Antibody replacements against prefoldin subunit alpha

The target is prefoldin subunit alpha from TACK group archaea. Its binding site is a helical surface where leucine and isoleucine side chains lie among charged and polar ones.

Target sequence: MSTEIHTYKTASELVKELDDEISRIKSLLGDYLRRLDEVRVKLEKMKKTQEALTKLTGGKVTGIKASQDSQVLDLMGLRVVVNASPEEEASTLEESIKTLQDKLNTLQRVRKALEPLSTLEEAGTSITVVKNDGIPTKILLKL

Starting antibody Fv: VH: QVQLVQSGAEVKKPGASVKVSCKAFGYTFTSYIIHWVRQAPGQGLEWVGWINLDSGTTNYAQKFQGRVTMTRDTSISTAYMELSRLRSDDTAVYYCARSIGYYAPFHIWGQGTMVTVSS VL: DIQMTQSPSSVSASVGDRVTIACRASESIDFALNWYQQRPGKAPQLLIYAAKYLKSGVPSRFSGSGSGTDFTLTINSLQPEDFATYYCQQGESQPATFGGGTKLEIK

Backbone model:
């Protein structure tokens, strides 16, 4: 959680900064969605291999140990997952995707709300923005 | 196998209400968004709204605001869409579809529920 | 609302042909463009997301391209199972909006 105060000489500076952040988040979302799809392919392949081995052995082999068991370490509050399963990878990506989508939605609403300010830019205005975790929450206009 | 199974076809008279269900199977990850999309005979796809299955929060297309209610029962992994004051132009196949979030693609679809509104 | 325009509305083609379908957004949607395939009497199925990524299990003969306002879906070496209606959909803003569809018919 961080709170910052930024002052802009023009609405164009603020809008550009918002547009750049929105674009960055959209690019991350595309990449994370693609990575999630790849992890889901791994899971489906593992399931099919397990089914084939079960059929081949008449039910004698019902599980495939793809790698070493995963471990979770606590390094001074940092959670370290060793040999993460495909399920753990998918869950991590899903959580990240949801967080980025919520931030994107908030930034896009702020961006839309700021459109009227672009018409006042050349009036010598001063724009002070309070941001919480990079998201504008309060705007002080000095006209 | 992850899939969405919808309730059966409905025939209604103008002015009535219909409630369509969408049950999720094979749920292995955190909560998702359920979208509702309809398709009138011979027509394209029209978004009706979504419900967040975790929070119960909804968002409806303006065209349906005041006539549609989306709910869910998390204990049985089922989403519902109720459309009231039915008109003949509400005749359509109603689909539920799942996404990971508001802007993500609709990666799993139900089989559709035909709702026919006629006198 | 962002309007999505598809062209052509229908295409008649033969097995083995290369088919290209266009989709245009009324304003920039960056890469937030999805493609769905709907076979007759069936629900739509996700084909391509974020303009260019194939959903798992979709054959490599399908590809998507474009950004901003102009997008294309290409099917190389058309197969009998590809005769369906194709829809684009923007995921940039709410409400989600779909193109009018392109019906692909066997010649």
């Amino acid at each position: 959680m961080s709170t910052e105060i930024h002052t802009y000489k023009t609405a164009s500076e603020l809008v550009k900064e918002l547009d750049d952040e929105i674009s960055r988040i959209k690019s991350l979302l595309g990449d994370y969605l693609r990575r999630l799809d790849e992890v889901r392919v791994k899971l489906e392949k593992m399931k099919k291999t397990q089914e084939a081995l079960t059929k081949l052995t008449g039910g004698k082999v019902t599980g495939i140990k793809a790698s070493q068991d995963s471990q979770v370490l606590d390094l001074m509050g940092l959670r370290v997952v060793v040999n993460a399963s495909p399920e753990e990878e998918a869950s991590t990506l899903e959580e990240s995707i949801k967080t980025l989508q919520d931030k994107l939605n908030t930034l896009q609403r702020v961006r839309k709300a700021l459109e009227p300010l672009s018409t006042l830019e050349e009036a010598g205005t001063s724009i002070t923005v309070v941001k919480n975790d990079g998201i504008p929450t309060k705007i002080l206009l000095k006209l | 196998q992850v899939q969405l199974v919808q309730s059966g076809a409905e025939v209604k008279k103008p002015g009535a209400s219909v409630k369509v269900s969408c049950k999720a199977f094979g749920y292995t990850f955190t909560s998702y968004i359920i979208h509702w999309v309809r398709q009138a005979p011979g027509q394209g796809l029209e978004w009706v709204g979504w419900i967040n299955l975790d929070s119960g929060t909804t968002n409806y297309a303006q065209k349906f605001q005041g006539r549609v209610t989306m709910t869910r029962d998390t204990s049985i992994s089922t989403a519902y869409m109720e459309l009231s004051r039915l008109r003949s132009d509400d005749t359509a196949v109603y689909y539920c579809a799942r996404s990971i979030g508001y802007y993500a693609p609709f990666h799993i679809w139900g089989q559709g529920t035909m709702v026919t509104v006629s006198s | 609302d962002i309007q999505m325009t598809q062209s052509p509305s229908s295409v008649s083609a033969s097995v083995g042909d290369r088919v290209t379908i266009a989709c245009r957004a009324s304003e920039s949607i960056d890469f937030a463009l999805n493609w769905y395939q709907q076979r007759p009497g069936k629900a739509p199925q996700l084909l391509i997301y974020a303009a260019k990524y194939l959903k798992s299990g979709v054959p490599s003969r399908f590809s998507g391209s474009g950004s901003g306002t102009d997008f294309t879906l290409t099917i190389n070496s058309l197969q009998p199972e590809d005769f369906a209606t194709y829809y684009c959909q923007q995921g940039e803003s709410q409400p989600a909006t779909f193109g009018g569809g392109t019906k692909l018919e066997i010649k």

Every structure and outcome here is predicted, and none rests on a binding measurement. Numbering is sequential along each chain. Each mutant is made from and compared with the baseline, the best design so far.

What does heavy-chain Y102P, in CDR-H3, do to the starting design?

Prediction: It is computed to be unfavorable. The tyrosine's backbone hydrogen-bonds to target Q101. Proline restricts the backbone and lacks an amide hydrogen, so it may disturb this loop, although the mutant has no reliably modelled complex to show it.

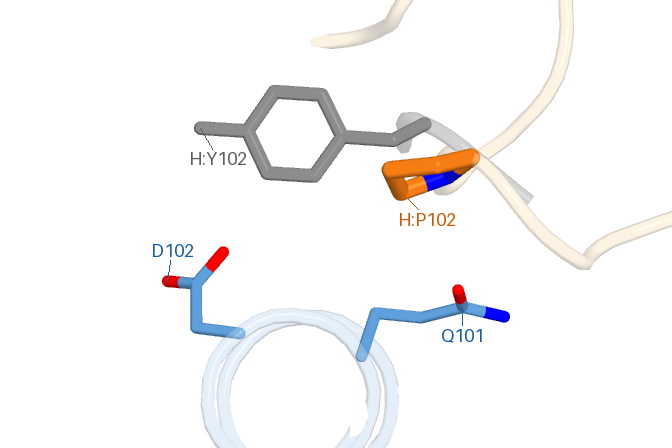
Heavy-chain Y102P near target Q101 and D102, with the old side chain gray, the new one orange and target residues blue. The close-ups each come from a single predicted structure, whose polar contacts are dashed; the text goes by what most predictions agree on, which may be fewer bonds.

How do light-chain Y49I and L54W fare together?

Prediction: Predicted affinity is much lower. Framework Y49 rests against target L33 and R34 and hydrogen-bonds to target D37, while L54 in CDR-L2 only grazes that aspartate. Losing the tyrosine or adding tryptophan's bulk could be responsible, but the mutant's placement is uncertain.

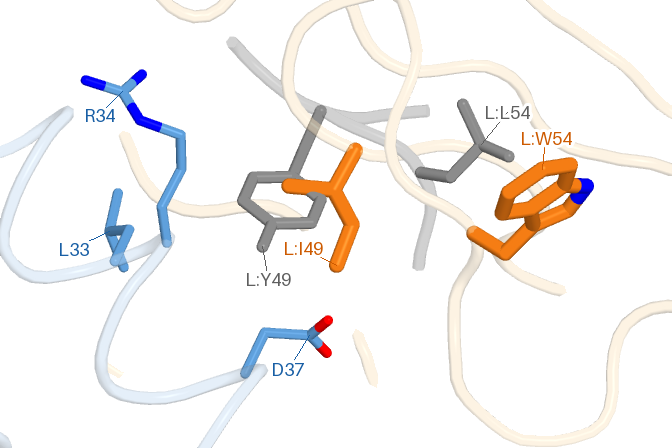
Light-chain Y49I and L54W beside target L33, R34 and D37.

What follows from light-chain Y53D and E92Y?

Prediction: The pair gives a predicted loss. Y53 in CDR-L2 lies against target R34, and E92 in CDR-L3 forms a salt bridge with target K26 and a hydrogen bond with target Q108. The new contacts are unresolved, though a neutral tyrosine cannot keep that salt bridge.

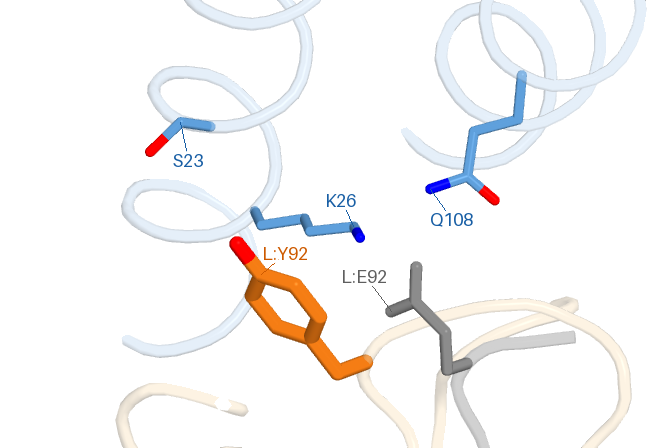
Light-chain E92Y with target S23, K26 and Q108.

How does light-chain F31I, in CDR-L1, compare?

Prediction: It is favored by the calculation and becomes the baseline. Phenylalanine makes no lasting contact, whereas isoleucine settles against target K26. The smaller, branched side chain probably fits better along the lysine's hydrocarbon stem.

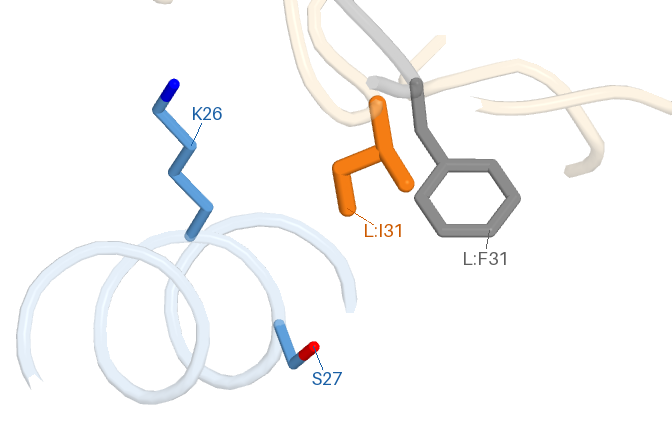
Light-chain F31I beside target K26 and S27.

What does heavy-chain Y102P do on this baseline?

Prediction: It is strongly disfavored by the calculation. Here Y102 touches and hydrogen-bonds to target N105, besides its backbone bond to target Q101. Proline plausibly has more to disrupt, and no dependable binding geometry emerges.

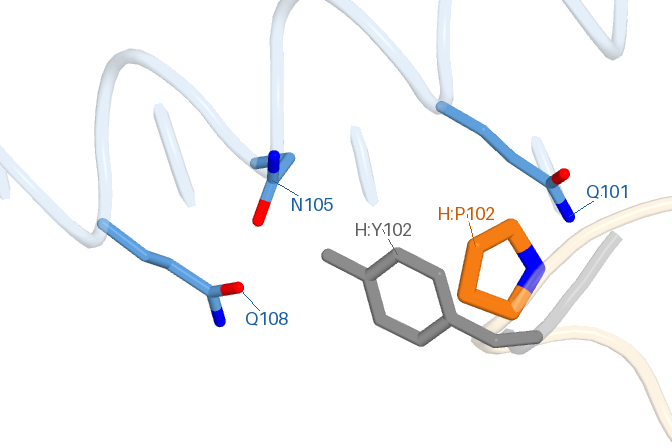
Heavy-chain Y102P with target Q101, N105 and Q108.

What happens with heavy-chain S31Q, I100Q and A104L?

Prediction: Predicted affinity is about the same, so the baseline stays. In CDR-H1, position 31 loses its backbone hydrogen bond to target K98. In CDR-H3, position 100 trades packing with target E94, I97 and K98 for contact with target L36 and a hydrogen bond to target R40. The leucine at heavy-chain 104 reaches target L33 and Q101, which alanine hardly meets.

Elsewhere, light-chain K55 gains a salt bridge to target D37, while heavy-chain Y102 and Y103 lose contacts. The gains and losses seem to cancel.

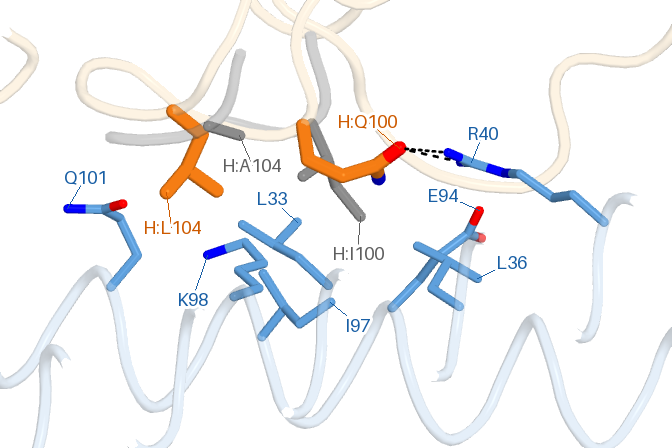
Heavy-chain I100Q and A104L among target L33, L36, R40, E94, I97, K98 and Q101.

What is the effect of light-chain Y49R?

Prediction: The mutant is inferior by the score. Arginine forms a salt bridge with target D37 but gives up the ring's packing against target L33 and R34. The antibody shifts, gaining a salt bridge from heavy-chain D54 to target K98 while losing hydrogen bonds from heavy-chain S31 and Y32. The new charge pairs apparently do not repay the lost fit.

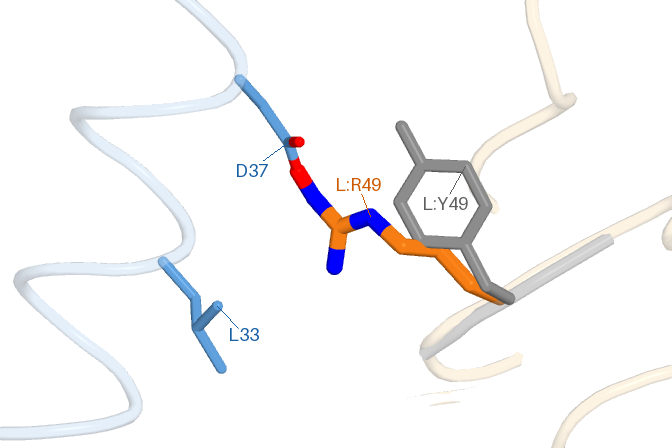
Light-chain Y49R near target L33 and D37, with the old binder laid onto the new pose.

How do heavy-chain T30R and Y32H fare with light-chain I31D?

Prediction: There is a large predicted loss. In CDR-H1, T30 only brushes target E94 and K98, while Y32 hydrogen-bonds to target R40 and E94. Light-chain I31 supplies nonpolar contact with target K26, which aspartate would imitate poorly. The mutant cannot be placed with confidence, and no single replacement can be blamed.

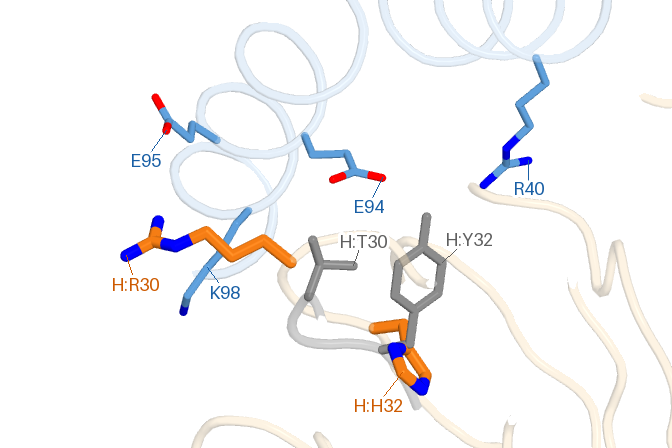
Heavy-chain T30R and Y32H with target R40, E94, E95 and K98.

What comes of heavy-chain Y103A with light-chain Y49W?

Prediction: The combination is computed to be very unfavorable. Y103 in CDR-H3 lies against target Q101 and L104, and alanine removes its ring. Tryptophan may also fit poorly where Y49 meets target L33 and R34. Without a trustworthy complex, both explanations remain tentative.

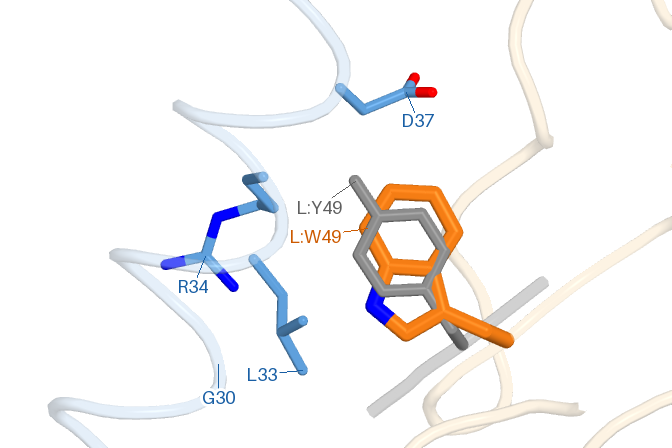
Light-chain Y49W beside target G30, L33, R34 and D37.

How does a mutant with heavy-chain Y32H and I100L and light-chain E92D compare?

Prediction: Predicted affinity is higher, and all three replacements enter the baseline. H32 loses the tyrosine's hydrogen bonds. L100 keeps only target I97 from the earlier packing but adds a backbone hydrogen bond to target Q101, as does heavy-chain A104. The shorter D92 retains the salt bridge to target K26 and the hydrogen bond to target Q108, adding a backbone bond to the latter. Better seating of the loop backbones may explain the gain, which belongs to the set as a whole.

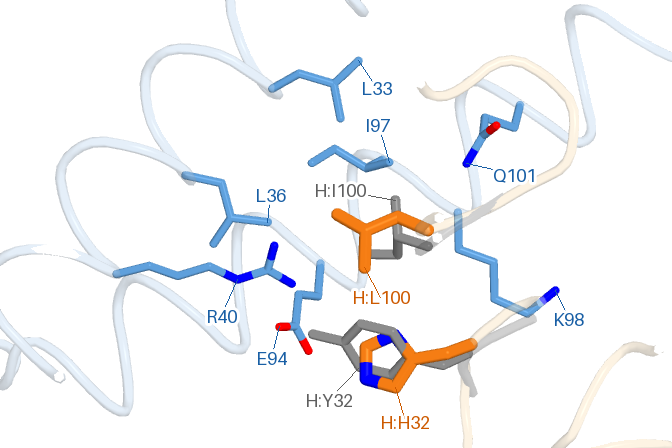
Heavy-chain I100L and Y32H near target R40, E94, I97, K98 and Q101.

What do heavy-chain Y103F and H107D, both in CDR-H3, do?

Prediction: They bring a large predicted gain and are carried forward. Y103 hydrogen-bonds to target N105 and Q108. Lacking the hydroxyl, F103 gives these up and reaches target K26, L29 and L33, while staying against target Q101 and L104. D107 forms a salt bridge with target R40, which histidine scarcely contacts, and heavy-chain H32 gains a hydrogen bond to the same arginine. Nonpolar burial and charge pairing may both contribute.

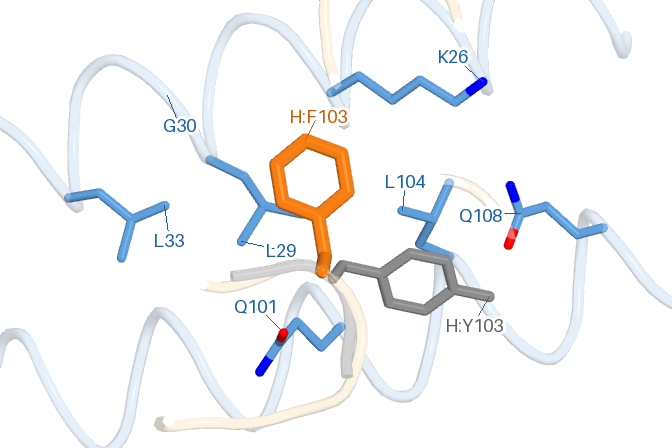
Heavy-chain Y103F among target K26, L29, L33, Q101, L104 and Q108.

What is the effect of light-chain Y53H?

Prediction: The calculation finds little difference, and the baseline keeps tyrosine. Histidine preserves the contact with target R34 but drops the one with target G30, suggesting that a smaller ring suffices here.

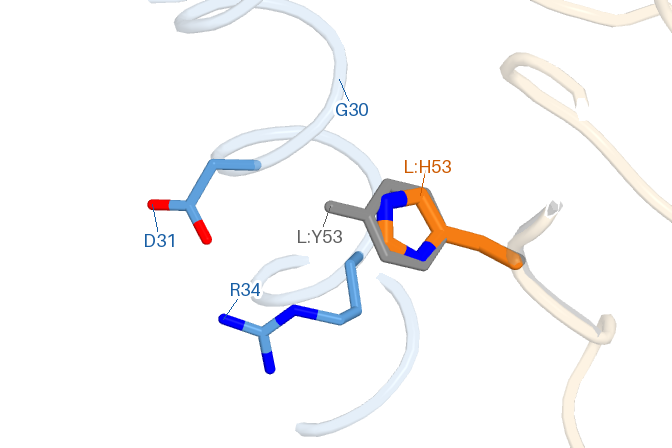
Light-chain Y53H beside target G30, D31 and R34.

How does heavy-chain L100N fare with light-chain D30H?

Prediction: This mutant is far inferior by the score. N100 keeps the backbone bond to target Q101 and hydrogen-bonds to target R40, but loses leucine's packing against target E94 and I97. In CDR-L1, H30 still lies against target K26 and adds a hydrogen bond to target S27. Heavy-chain Y102 also loses packing. Reduced nonpolar contact may outweigh the new bonds, though removing a negative charge near target K26 could matter too.

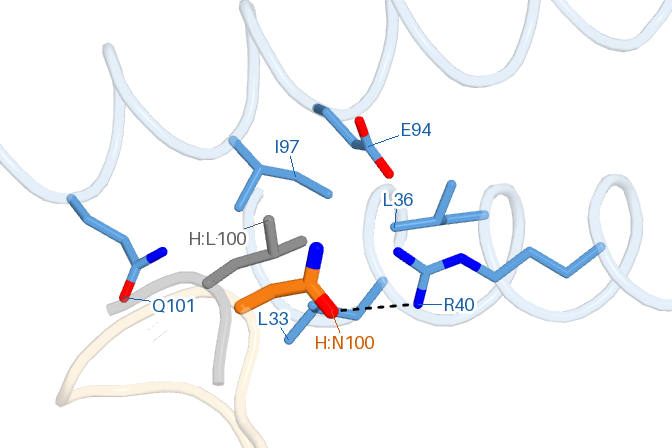
Heavy-chain L100N with target R40, E94, I97 and Q101.

What does heavy-chain Y102P do with phenylalanine as its neighbor?

Prediction: Predicted affinity is lower. Y102 now lies against target Q101, L104 and N105, and hydrogen-bonds to the target's N105 backbone and Q108. Proline only skims target Q101, and heavy-chain F103 loses its hold on target K26, L29 and L33. The tyrosine therefore seems to help position its neighbor as well.

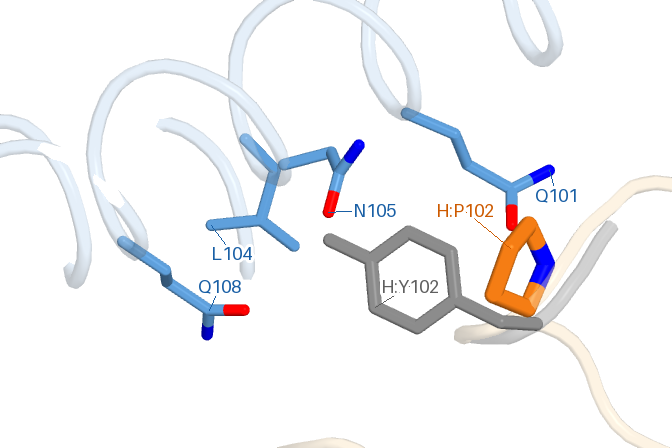
Heavy-chain Y102P near target Q101, L104, N105 and Q108.

What follows from heavy-chain L100I, G101S and F103Y?

Prediction: The set is disfavored by the calculation. Serine adds packing and a hydrogen bond at target Q101, where glycine makes little contact. However, I100 exchanges target I97 for K98 and loses its backbone bond, Y103 leaves the target's leucines to hydrogen-bond with target N105, and heavy-chain Y102 loses contacts. The hydroxyl may draw the ring toward polar partners, though its effect is not isolated.

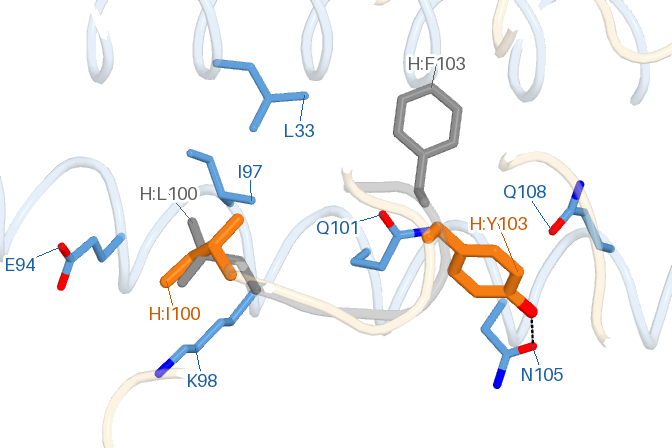
Heavy-chain F103Y and L100I among target L33, E94, I97, K98, Q101 and N105.

The best design overall carries heavy-chain Y32H, I100L, Y103F and H107D with light-chain F31I and E92D. Its predicted affinity is much higher than the starting design's, and its interface is modelled with confidence.

Final sequence: VH: QVQLVQSGAEVKKPGASVKVSCKAFGYTFTSHIIHWVRQAPGQGLEWVGWINLDSGTTNYAQKFQGRVTMTRDTSISTAYMELSRLRSDDTAVYYCARSLGYFAPFDIWGQGTMVTVSS VL: DIQMTQSPSSVSASVGDRVTIACRASESIDIALNWYQQRPGKAPQLLIYAAKYLKSGVPSRFSGSGSGTDFTLTINSLQPEDFATYYCQQGDSQPATFGGGTKLEIK

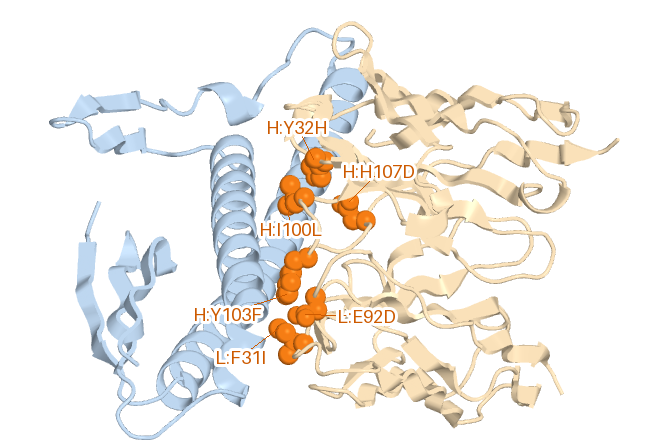
The whole final complex, with the target pale blue, the binder pale orange and side chains that differ from the start as orange spheres.

The predictions favor an interface centered on heavy-chain CDR-H3: leucine at 100 against target I97, tyrosine at 102 along target L104 and N105, and phenylalanine at 103 against target L29, L33 and L104. The loop's backbone hydrogen-bonds to target Q101. Around this center, they favor aspartates at heavy-chain 107 and light-chain 92, facing target R40 and K26 respectively. Apart from the tyrosine, these choices are supported only in combination.

Single replacements support light-chain isoleucine at 31 against target K26 and light-chain tyrosine at 49 against target L33 and R34, while light-chain 53 accepts tyrosine or histidine. The predictions argue against proline at heavy-chain 102, arginine at light-chain 49 and, more generally, giving up established packing for an extra hydrogen bond or salt bridge.